# A nanobody against argininosuccinate lyase

The target is argininosuccinate lyase from Pseudomonadota, possibly a single domain of it: MKTVLRIAALMALTAWSGTAAANTFSLTIVNKTRSVVEAFYTSPVGEDDWEEDMLGDEVIAPGKQKTIRFKDDRNVCKYDMRFEFGGGDLEPLEDTQNLCDLGTYTITE

The starting nanobody, numbered sequentially along the chain: DVQLVESGGGLVQPGGSLRLSCAASGFTSRIRVMGWFRQAPGKEREFIGAIRLKLGITFYAVSVKGRFTISRDNSKNTLYLQMNSLRPEDTAVYYCAADALSSKYSGYILYWGQGTLVTVSS

Here is the predicted structure of the unmutated complex.
Amino acid sequence: MKTVLRIAALMALTAWSGTAAANTFSLTIVNKTRSVVEAFYTSPVGEDDWEEDMLGDEVIAPGKQKTIRFKDDRNVCKYDMRFEFGGGDLEPLEDTQNLCDLGTYTITE
Amino acid sequence: DVQLVESGGGLVQPGGSLRLSCAASGFTSRIRVMGWFRQAPGKEREFIGAIRLKLGITFYAVSVKGRFTISRDNSKNTLYLQMNSLRPEDTAVYYCAADALSSKYSGYILYWGQGTLVTVSS
């Protein structure tokens, strides 16, 4: 995340996303539970607020997987994660990982 | 930060129909559940129904089941309440509500709209 909210407000007029070189990596979430993964939130370690749901309008059905692309011009690798599940069977799962090198994150019961 | 704006309230005759809308804006991807409540004069706020947005599962209070239907426009972040077979006892201010994830520490916060008045009278 850009560290200066004042600058971010000024830059909103000229760019919809990062305009310089961006660090891009992928993370595949593998759902080996019997529940639906309903939401996936992330946030850089040290930030208090969760960012937007990385699944958008989609979910990850039991036994399925989804590859998520991260674009982050802050050169951040350590993220807090929160997975929420549908059906009420599983409590939310929180974890902290270096996502730049992880590749795959597997959720089991 | 989620903002909710209801519309569609008004005066309607008994037996009539009315559709309420609730437009959500702000950080709407953090919302997991949206719903409708109502409050008649001198009464407690009453749950009407809700929908889990991604799963599409709906729930209704017994008092409105079979008469009211919740739906959403997937492309517009808009929640609807279709009210049929309206009765004078349905007269109330109707509120939209959204349950949204906030901080890593406070969990979910319930956001409310301003309300829209529905009057059912001859």
């Amino acid at each position: 995340m850009k560290t200066v909210l004042r600058i971010a407000a000024l830059m909103a007029l000229t760019a919809w996303s990062g305009t310089a070189a961006a660090n891009t990596f992928s993370l595949t979430i593998v759902n080996k539970t019997r529940s639906v993964v309903e939401a996936f939130y992330t946030s850089p370690v040290g930030e208090d607020d969760w960012e937007e749901d990385m699944l958008g309008d989609e979910v990850i059905a039991p036994g399925k997987q989804k590859t998520i692309r991260f674009k982050d011009d802050r050169n951040v690798c350590k993220y807090d994660m929160r997975f929420e599940f549908g059906g009420g069977d599983l409590e939310p799962l929180e974890d902290t990982q270096n996502l730049c090198d992880l590749g795959t994150y597997t959720i089991t019961e | 930060d989620v903002q909710l704006v209801e519309s569609g309230g008004g005066l309607v005759q008994p037996g009539g129909s009315l559709r309420l809308s609730c437009a959500a804006s702000g950080f709407t991807s953090r919302i997991r559940v949206m719903g409708w409540f109502r409050q008649a004069p001198g009464k407690e706020r009453e749950f009407i129904g809700a929908i889990r947005l991604k799963l599409g599962i709906t729930f209704y209070a017994v008092s409105v089941k079979g008469r009211f239907t919740i739906s959403r426009d997937n492309s517009k972040n808009t929640l609807y309440l279709q009210m049929n077979s309206l009765r004078p006892e349905d007269t109330a201010v109707y509120y939209c509500a959204a349950d949204a994830l906030s901080s890593k520490y406070s969990g979910y916060i319930l956001y409310w709209g301003q309300g829209t008045l529905v009057t059912v009278s001859s």

All structures and all shifts in binding described here are computed predictions, and none has been checked by measurement.

## CDR2 and CDR3 against the target's strands

The first variant makes two replacements in the binder, R to L at position 52 in CDR2 and L to V at position 101 in CDR3, and its predicted affinity is far lower. In the starting design, R52 forms a salt bridge with target E38, while L101 rests against target Y41, W50 and R82. The variant cannot be placed reliably on the target, plausibly because it loses a charge pair and shortens a hydrophobic contact at once. The starting design remains the current lead.

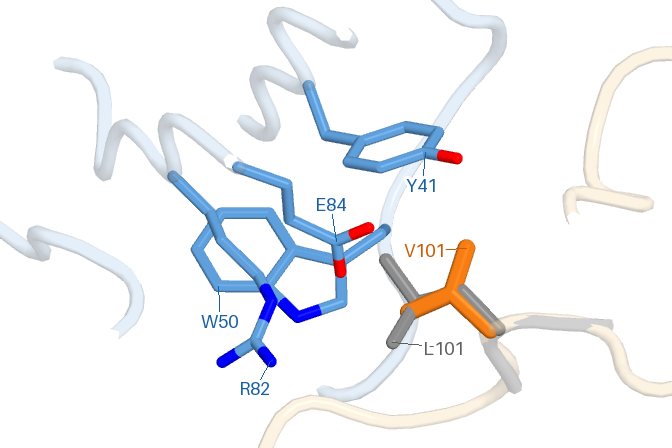
L to V at position 101, with the old side chain in gray, the new one in orange, and target Y41, W50, R82 and E84 in blue. Dashes in these pictures mark polar contacts in a single prediction; the text counts only contacts that most of the models share.

R to V at position 52 with L to P at position 101 is also predicted to diminish binding greatly, and again no dependable pose emerges. Valine cannot pair with target E38, and proline constrains the CDR3 backbone as well as removing leucine's reach. Neither replacement is kept.

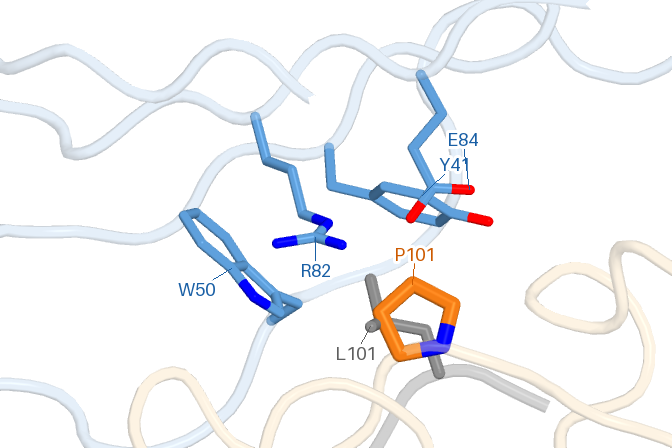
L to P at position 101, beside target Y41, W50, R82 and E84.

## Along the acidic loop and its neighbouring strands

With R to N at position 30 in CDR1 and S to V at position 102 in CDR3, the nanobody is expected to be a stronger binder. R30 hydrogen-bonds to the backbone of target W50, whereas N30 bonds to the backbone of target E51 and D53 and lies against Y41 and E52. Binder S102 only grazes this loop, but V102 pairs its main chain with that of target W50, and binder K104 gains contact with target D49. The two CDRs seem to engage the loop's backbone more fully, though their contributions cannot be separated. This variant becomes the current lead.

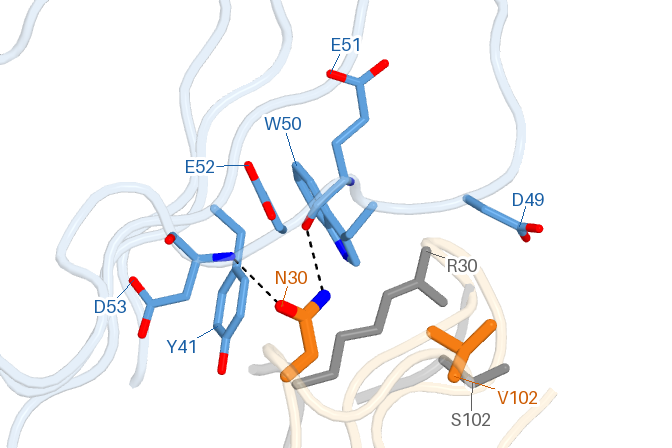
R to N at position 30 and S to V at position 102, with target Y41 and D49 through D53.

Predicted affinity is much lower for F to W at position 27 in CDR1 together with S to F at position 103 in CDR3. W27 touches target E52 just as F27 does. The small S103 only skims target D48, D49 and W50, while F103 presses on D49, and the binder shifts its position. The added bulk may be hard to fit in the original orientation, and the current lead stands.

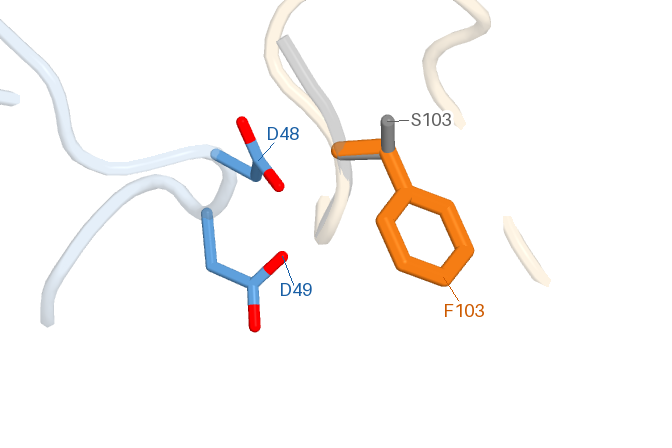
S to F at position 103, next to target D48 and D49.

R to K at position 32 in CDR1, paired with Y to L at position 108 in CDR3, is predicted to diminish binding. K32 keeps arginine's salt bridge to target E84 and exchanges contact with target E38 for a hydrogen bond to Y41. L108 gives up both the packing and the hydrogen bond that tyrosine offers target E84. Elsewhere, binder L101 gains contact with target R82, and binder L55 leaves target E38. Losing the tyrosine is a plausible cause, although lysine may contribute, and both replacements are dropped.

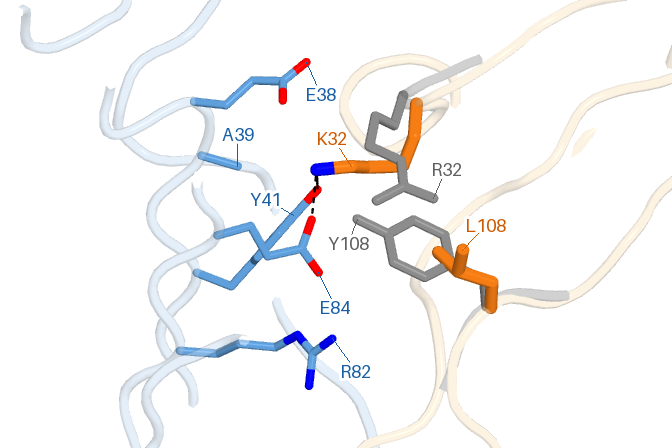
R to K at position 32 and Y to L at position 108, among target E38, A39, Y41, R82 and E84.

A variant carrying F to H at position 27 and K to N at position 104 in CDR3 is expected to be a far weaker binder. In the current lead, K104 forms a salt bridge with target D80, hydrogen-bonds to S43 and the backbone of P44 and E47, and lies along the loop from E47 to W50. Its main chain also pairs with that of target D48. Asparagine is probably too short to fill this site, but the variant has no trustworthy pose, and changing the ring that meets target E52 may matter too. It is set aside.

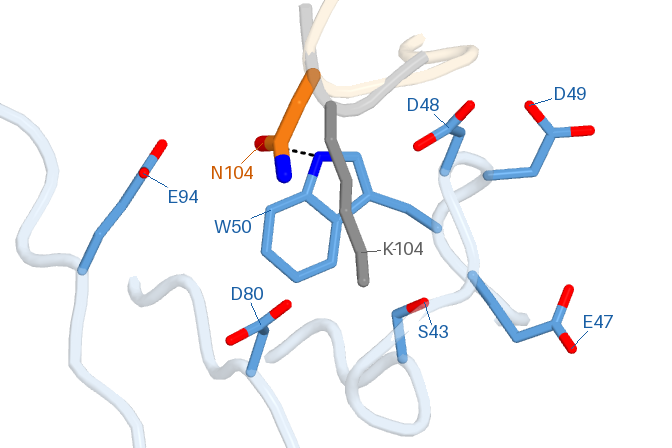
K to N at position 104, with target S43, E47 through W50, D80 and E94.

Combining L to F at position 101 with S to G at position 103 gives a much lower predicted affinity. F101 still meets target Y41 and W50 and adds R82, while G103 stays as loosely associated with the loop as serine. The visible loss is the contact between binder Y105 and target D48, which hardly explains so large a drop. Glycine may loosen CDR3, or the rigid ring may fit less comfortably than leucine. The current lead is retained.

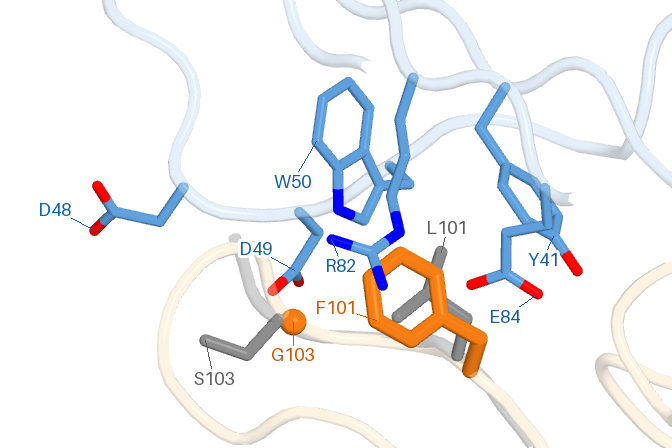
L to F at position 101 and S to G at position 103, with target Y41, D48 through W50, R82 and E84.

Three replacements come together next: F to Y at position 27, K to T at position 54 in CDR2, and Y to V at position 108. They are predicted to diminish binding sharply. Binder K54 normally donates hydrogen bonds to the backbone of target E38, G56 and E58 and forms a salt bridge with D53. Threonine has neither the length nor the charge for that role, and valine lacks the hydroxyl that Y108 can offer target E84. With no reliable model of the complex these remain inferences, and the variant is not carried forward.

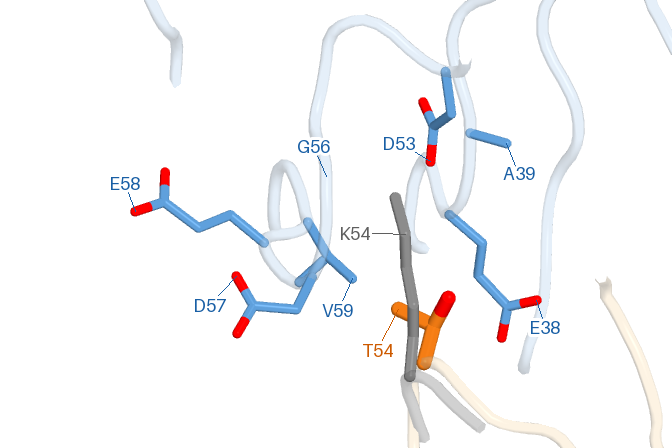
K to T at position 54, surrounded by target E38, A39, D53 and G56 through V59.

Predicted affinity is essentially unchanged by R to H at position 32 with K to H at position 104. H32 trades arginine's contacts with target E38 and E84 for hydrogen bonds to Y41 and D53. H104 loses the salt bridge to target D80 and the bonds to P44 and E47, yet keeps those to S43 and the D48 backbone and still touches W50 and D80. Binder S103 also settles against target D49. Either the charge at 104 is dispensable or the new contacts compensate for it. The current lead stays in place.

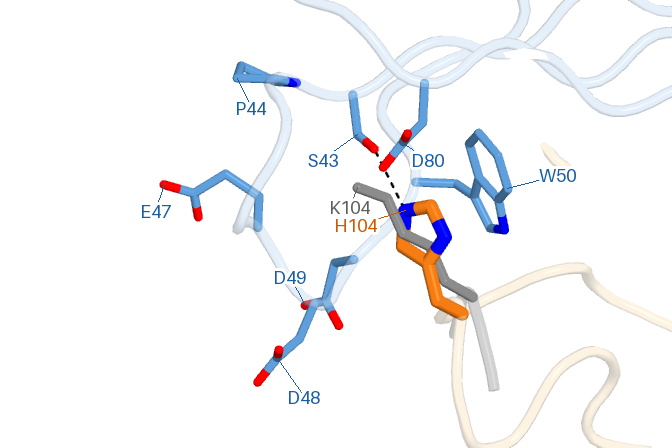
K to H at position 104, with target S43, P44, E47 through W50 and D80.

## CDR3 beside target D48, and the surface around target E38

D to E at position 99, Y to T at position 105 and I to V at position 109, all in CDR3, are together predicted to boost binding. Positions 99 and 109 make no persistent contact with the target before or after. Y105 simply leans on target D48, whereas T105 hydrogen-bonds to it through both side chain and backbone. Binder S103 now bonds to D48 as well, although K104 loses its contact with target D49. A small hydroxyl residue plausibly lets CDR3 close around the aspartate, but indirect effects of the other replacements cannot be excluded. All three pass into the current lead.

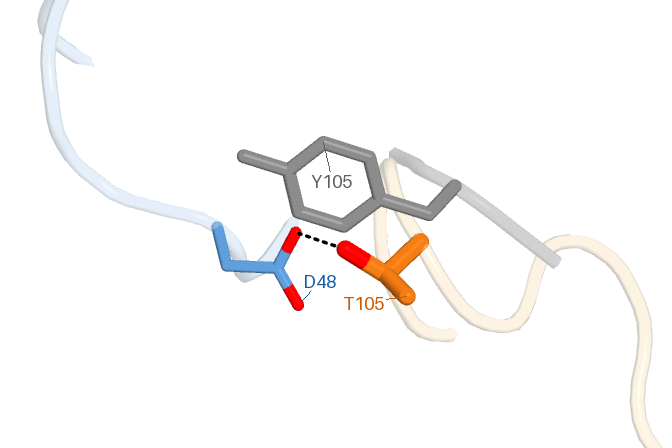
Y to T at position 105, facing target D48.

R to D at position 32 with S to I at position 103 yields what is expected to be a much weaker binder. In the current lead, R32 pairs with target E38 and S103 hydrogen-bonds to target D48. The variant has no credible pose, but aspartate would bring negative charge to an acidic surface, and isoleucine would replace a hydroxyl with branched bulk. Neither is adopted.

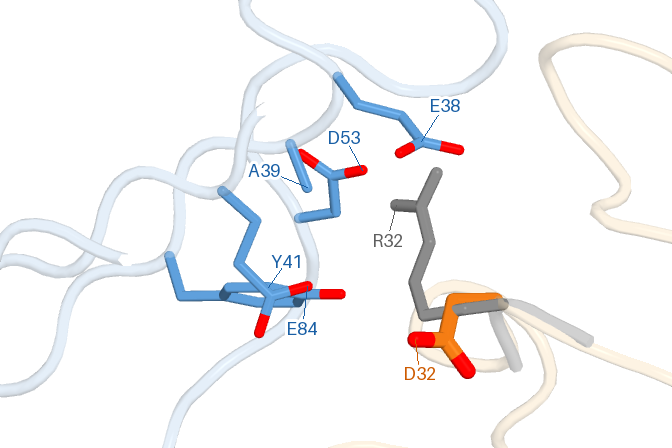
R to D at position 32, near target E38, A39, Y41, D53 and E84.

For N to P at position 30 with R to D at position 52, predicted affinity is lower. Proline stays against target Y41 but cannot donate hydrogen bonds, and the links to the backbone of target E51 and D53 disappear. D52 loses the salt bridge to target E38. Binder K54 and L55 also stop packing against E38, and K54 exchanges target V59 for E58. Both CDRs appear to suffer, and the current lead is unchanged.

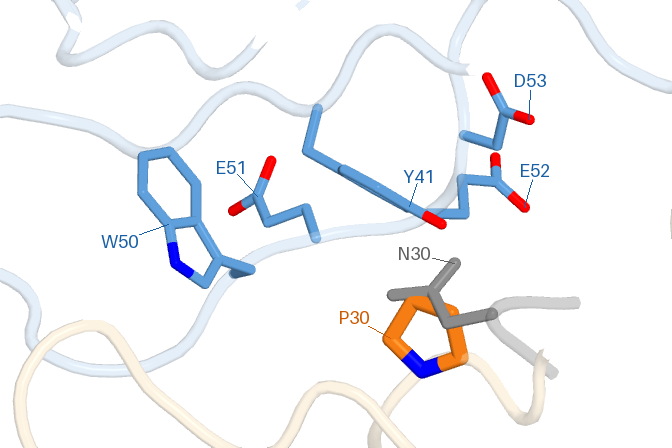
N to P at position 30, with target Y41 and W50 through D53.

## Around target Y41 and W50

Predicted affinity is higher with E to D at position 99 and V to K at position 102. Position 99 returns to its starting residue and still makes no lasting contact. K102 keeps the main-chain hydrogen bond with target W50, and binder S103 adds contact with target D49. These small changes do not fully account for the gain. Lysine may benefit from the loop's overall negative charge, though no salt bridge is modelled for it. The variant takes over as the current lead.

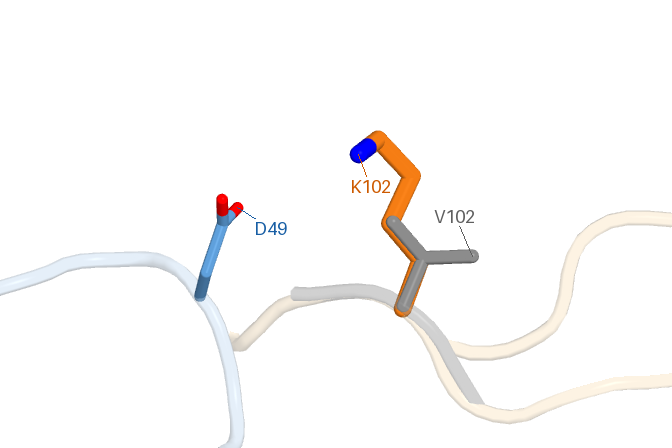
V to K at position 102, shown with target D49.

L to V at position 101, S to I at position 103 and K to F at position 104 are jointly predicted to diminish binding severely. Valine shortens the side chain that meets target Y41 and W50, isoleucine removes the hydroxyl beside target D48, and phenylalanine cannot make lysine's polar bonds to target S43 and D80. Any of these could contribute, and the complex cannot be modelled with confidence. The variant is discarded.

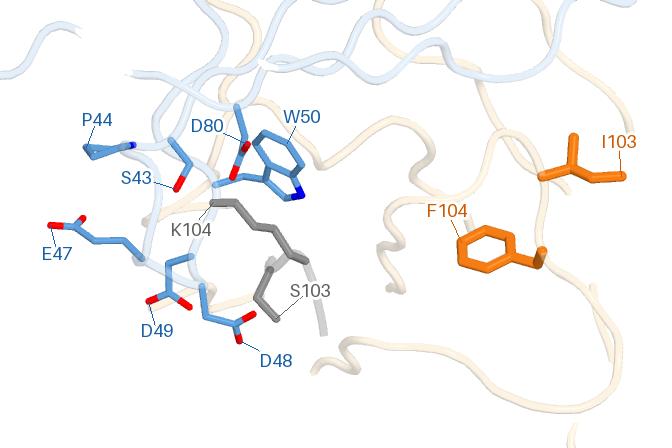
K to F at position 104 and S to I at position 103, laid onto the earlier design's pose, with target S43, P44, E47 through W50 and D80.

With N to P at position 30 and R to K at position 52, the nanobody is expected to be a far weaker binder. K52 preserves the salt bridge to target E38, while P30 again forfeits the backbone bonds to target E51 and D53. Among other adjustments, binder S29 leaves target E52, and binder L55 moves from target E38 and G86 to V59. Proline is the likely liability, since keeping the charge at 52 does not rescue it. The contacts do not explain why this drop exceeds the one with aspartate at 52, although that comparison uses an earlier lead. The current lead holds.

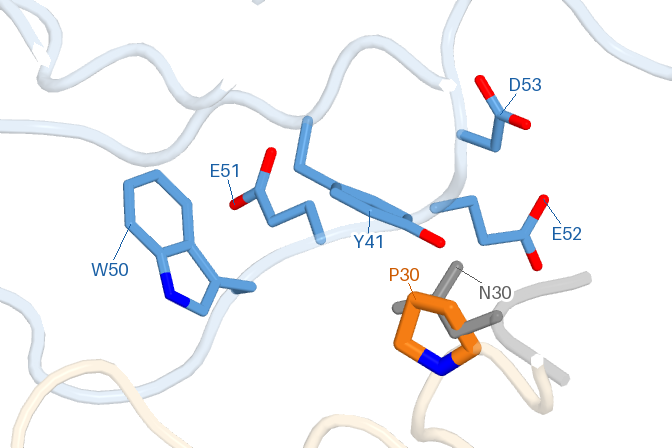
N to P at position 30, alongside target Y41, W50, E51, E52 and D53.

L to E at position 101, K to S at position 102 and S to H at position 103 give a far lower predicted affinity. E101 gains a hydrogen bond to target W50 and a salt bridge with R82, but sits close to the like-charged target E84. S102 keeps the main-chain bond to target W50 without lysine's charge. H103 bonds to target D49 instead of D48, and binder T105 loses its own hydrogen bonds to D48. Repulsion and the disrupted bonding around D48 probably outweigh the new contacts, and the variant is not kept.

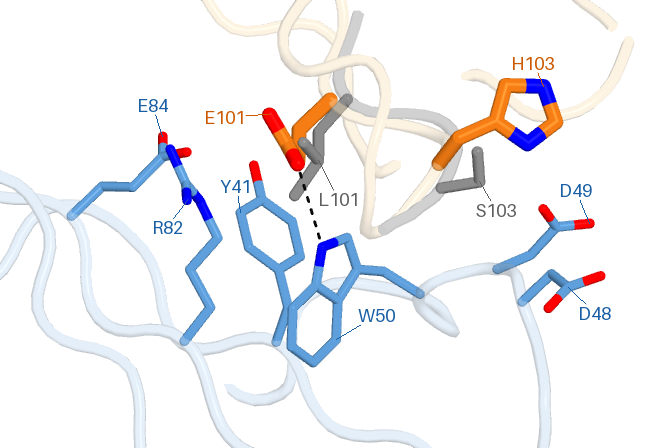
L to E at position 101 and S to H at position 103, with target Y41, D48 through W50, R82 and E84.

## The interface as a whole

The best design overall is the variant that introduces K102: DVQLVESGGGLVQPGGSLRLSCAASGFTSNIRVMGWFRQAPGKEREFIGAIRLKLGITFYAVSVKGRFTISRDNSKNTLYLQMNSLRPEDTAVYYCAADALKSKTSGYVLYWGQGTLVTVSS

It differs from the start by R to N at position 30, S to K at position 102, Y to T at position 105 and I to V at position 109. Its predicted affinity is far higher than the starting design's, and its interface is modelled with confidence.

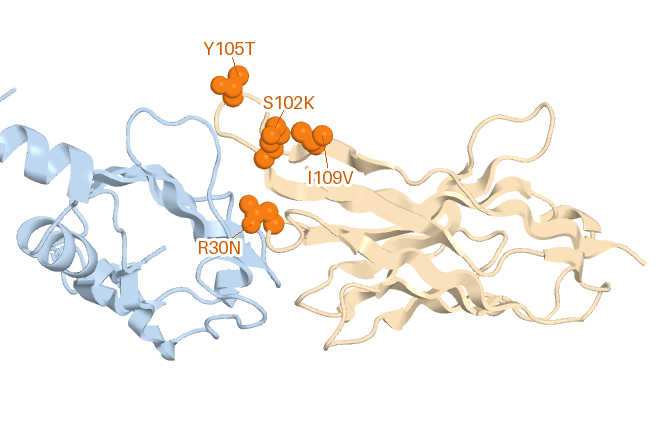
The whole final complex, with the target in pale blue, the binder in pale orange and the side chains that differ from the start as orange spheres.

The predictions favor a binder that brings positive charge and hydrogen-bond donors to this acidic surface, engaging its backbone as well as its carboxylates. In CDR1, that means asparagine at 30 for the backbone of target E51 and D53. It also means a donor such as arginine at 32, whose partners vary between models and are target Y41 and D53 in the final one. In CDR2, the long basic R52 and K54 pair with target E38 and D53, with L55 packed alongside.

In CDR3, the favored pattern is leucine at 101 against target Y41 and W50, lysine at 102, and small hydroxyl residues at 103 and 105 around target D48. Lysine at 104 reaches target S43 and D80, although histidine is tolerated there in company with histidine at 32. Tyrosine at 108 hydrogen-bonds to target E84.

The predictions disfavor variants with acidic residues at binder positions 32, 52 or 101, proline at 30, or glycine or bulky residues at 103, as well as those that give up F27, R52, K54, L101 or Y108. Because every variant changes several residues, these preferences rest on combinations and are less certain for any single position.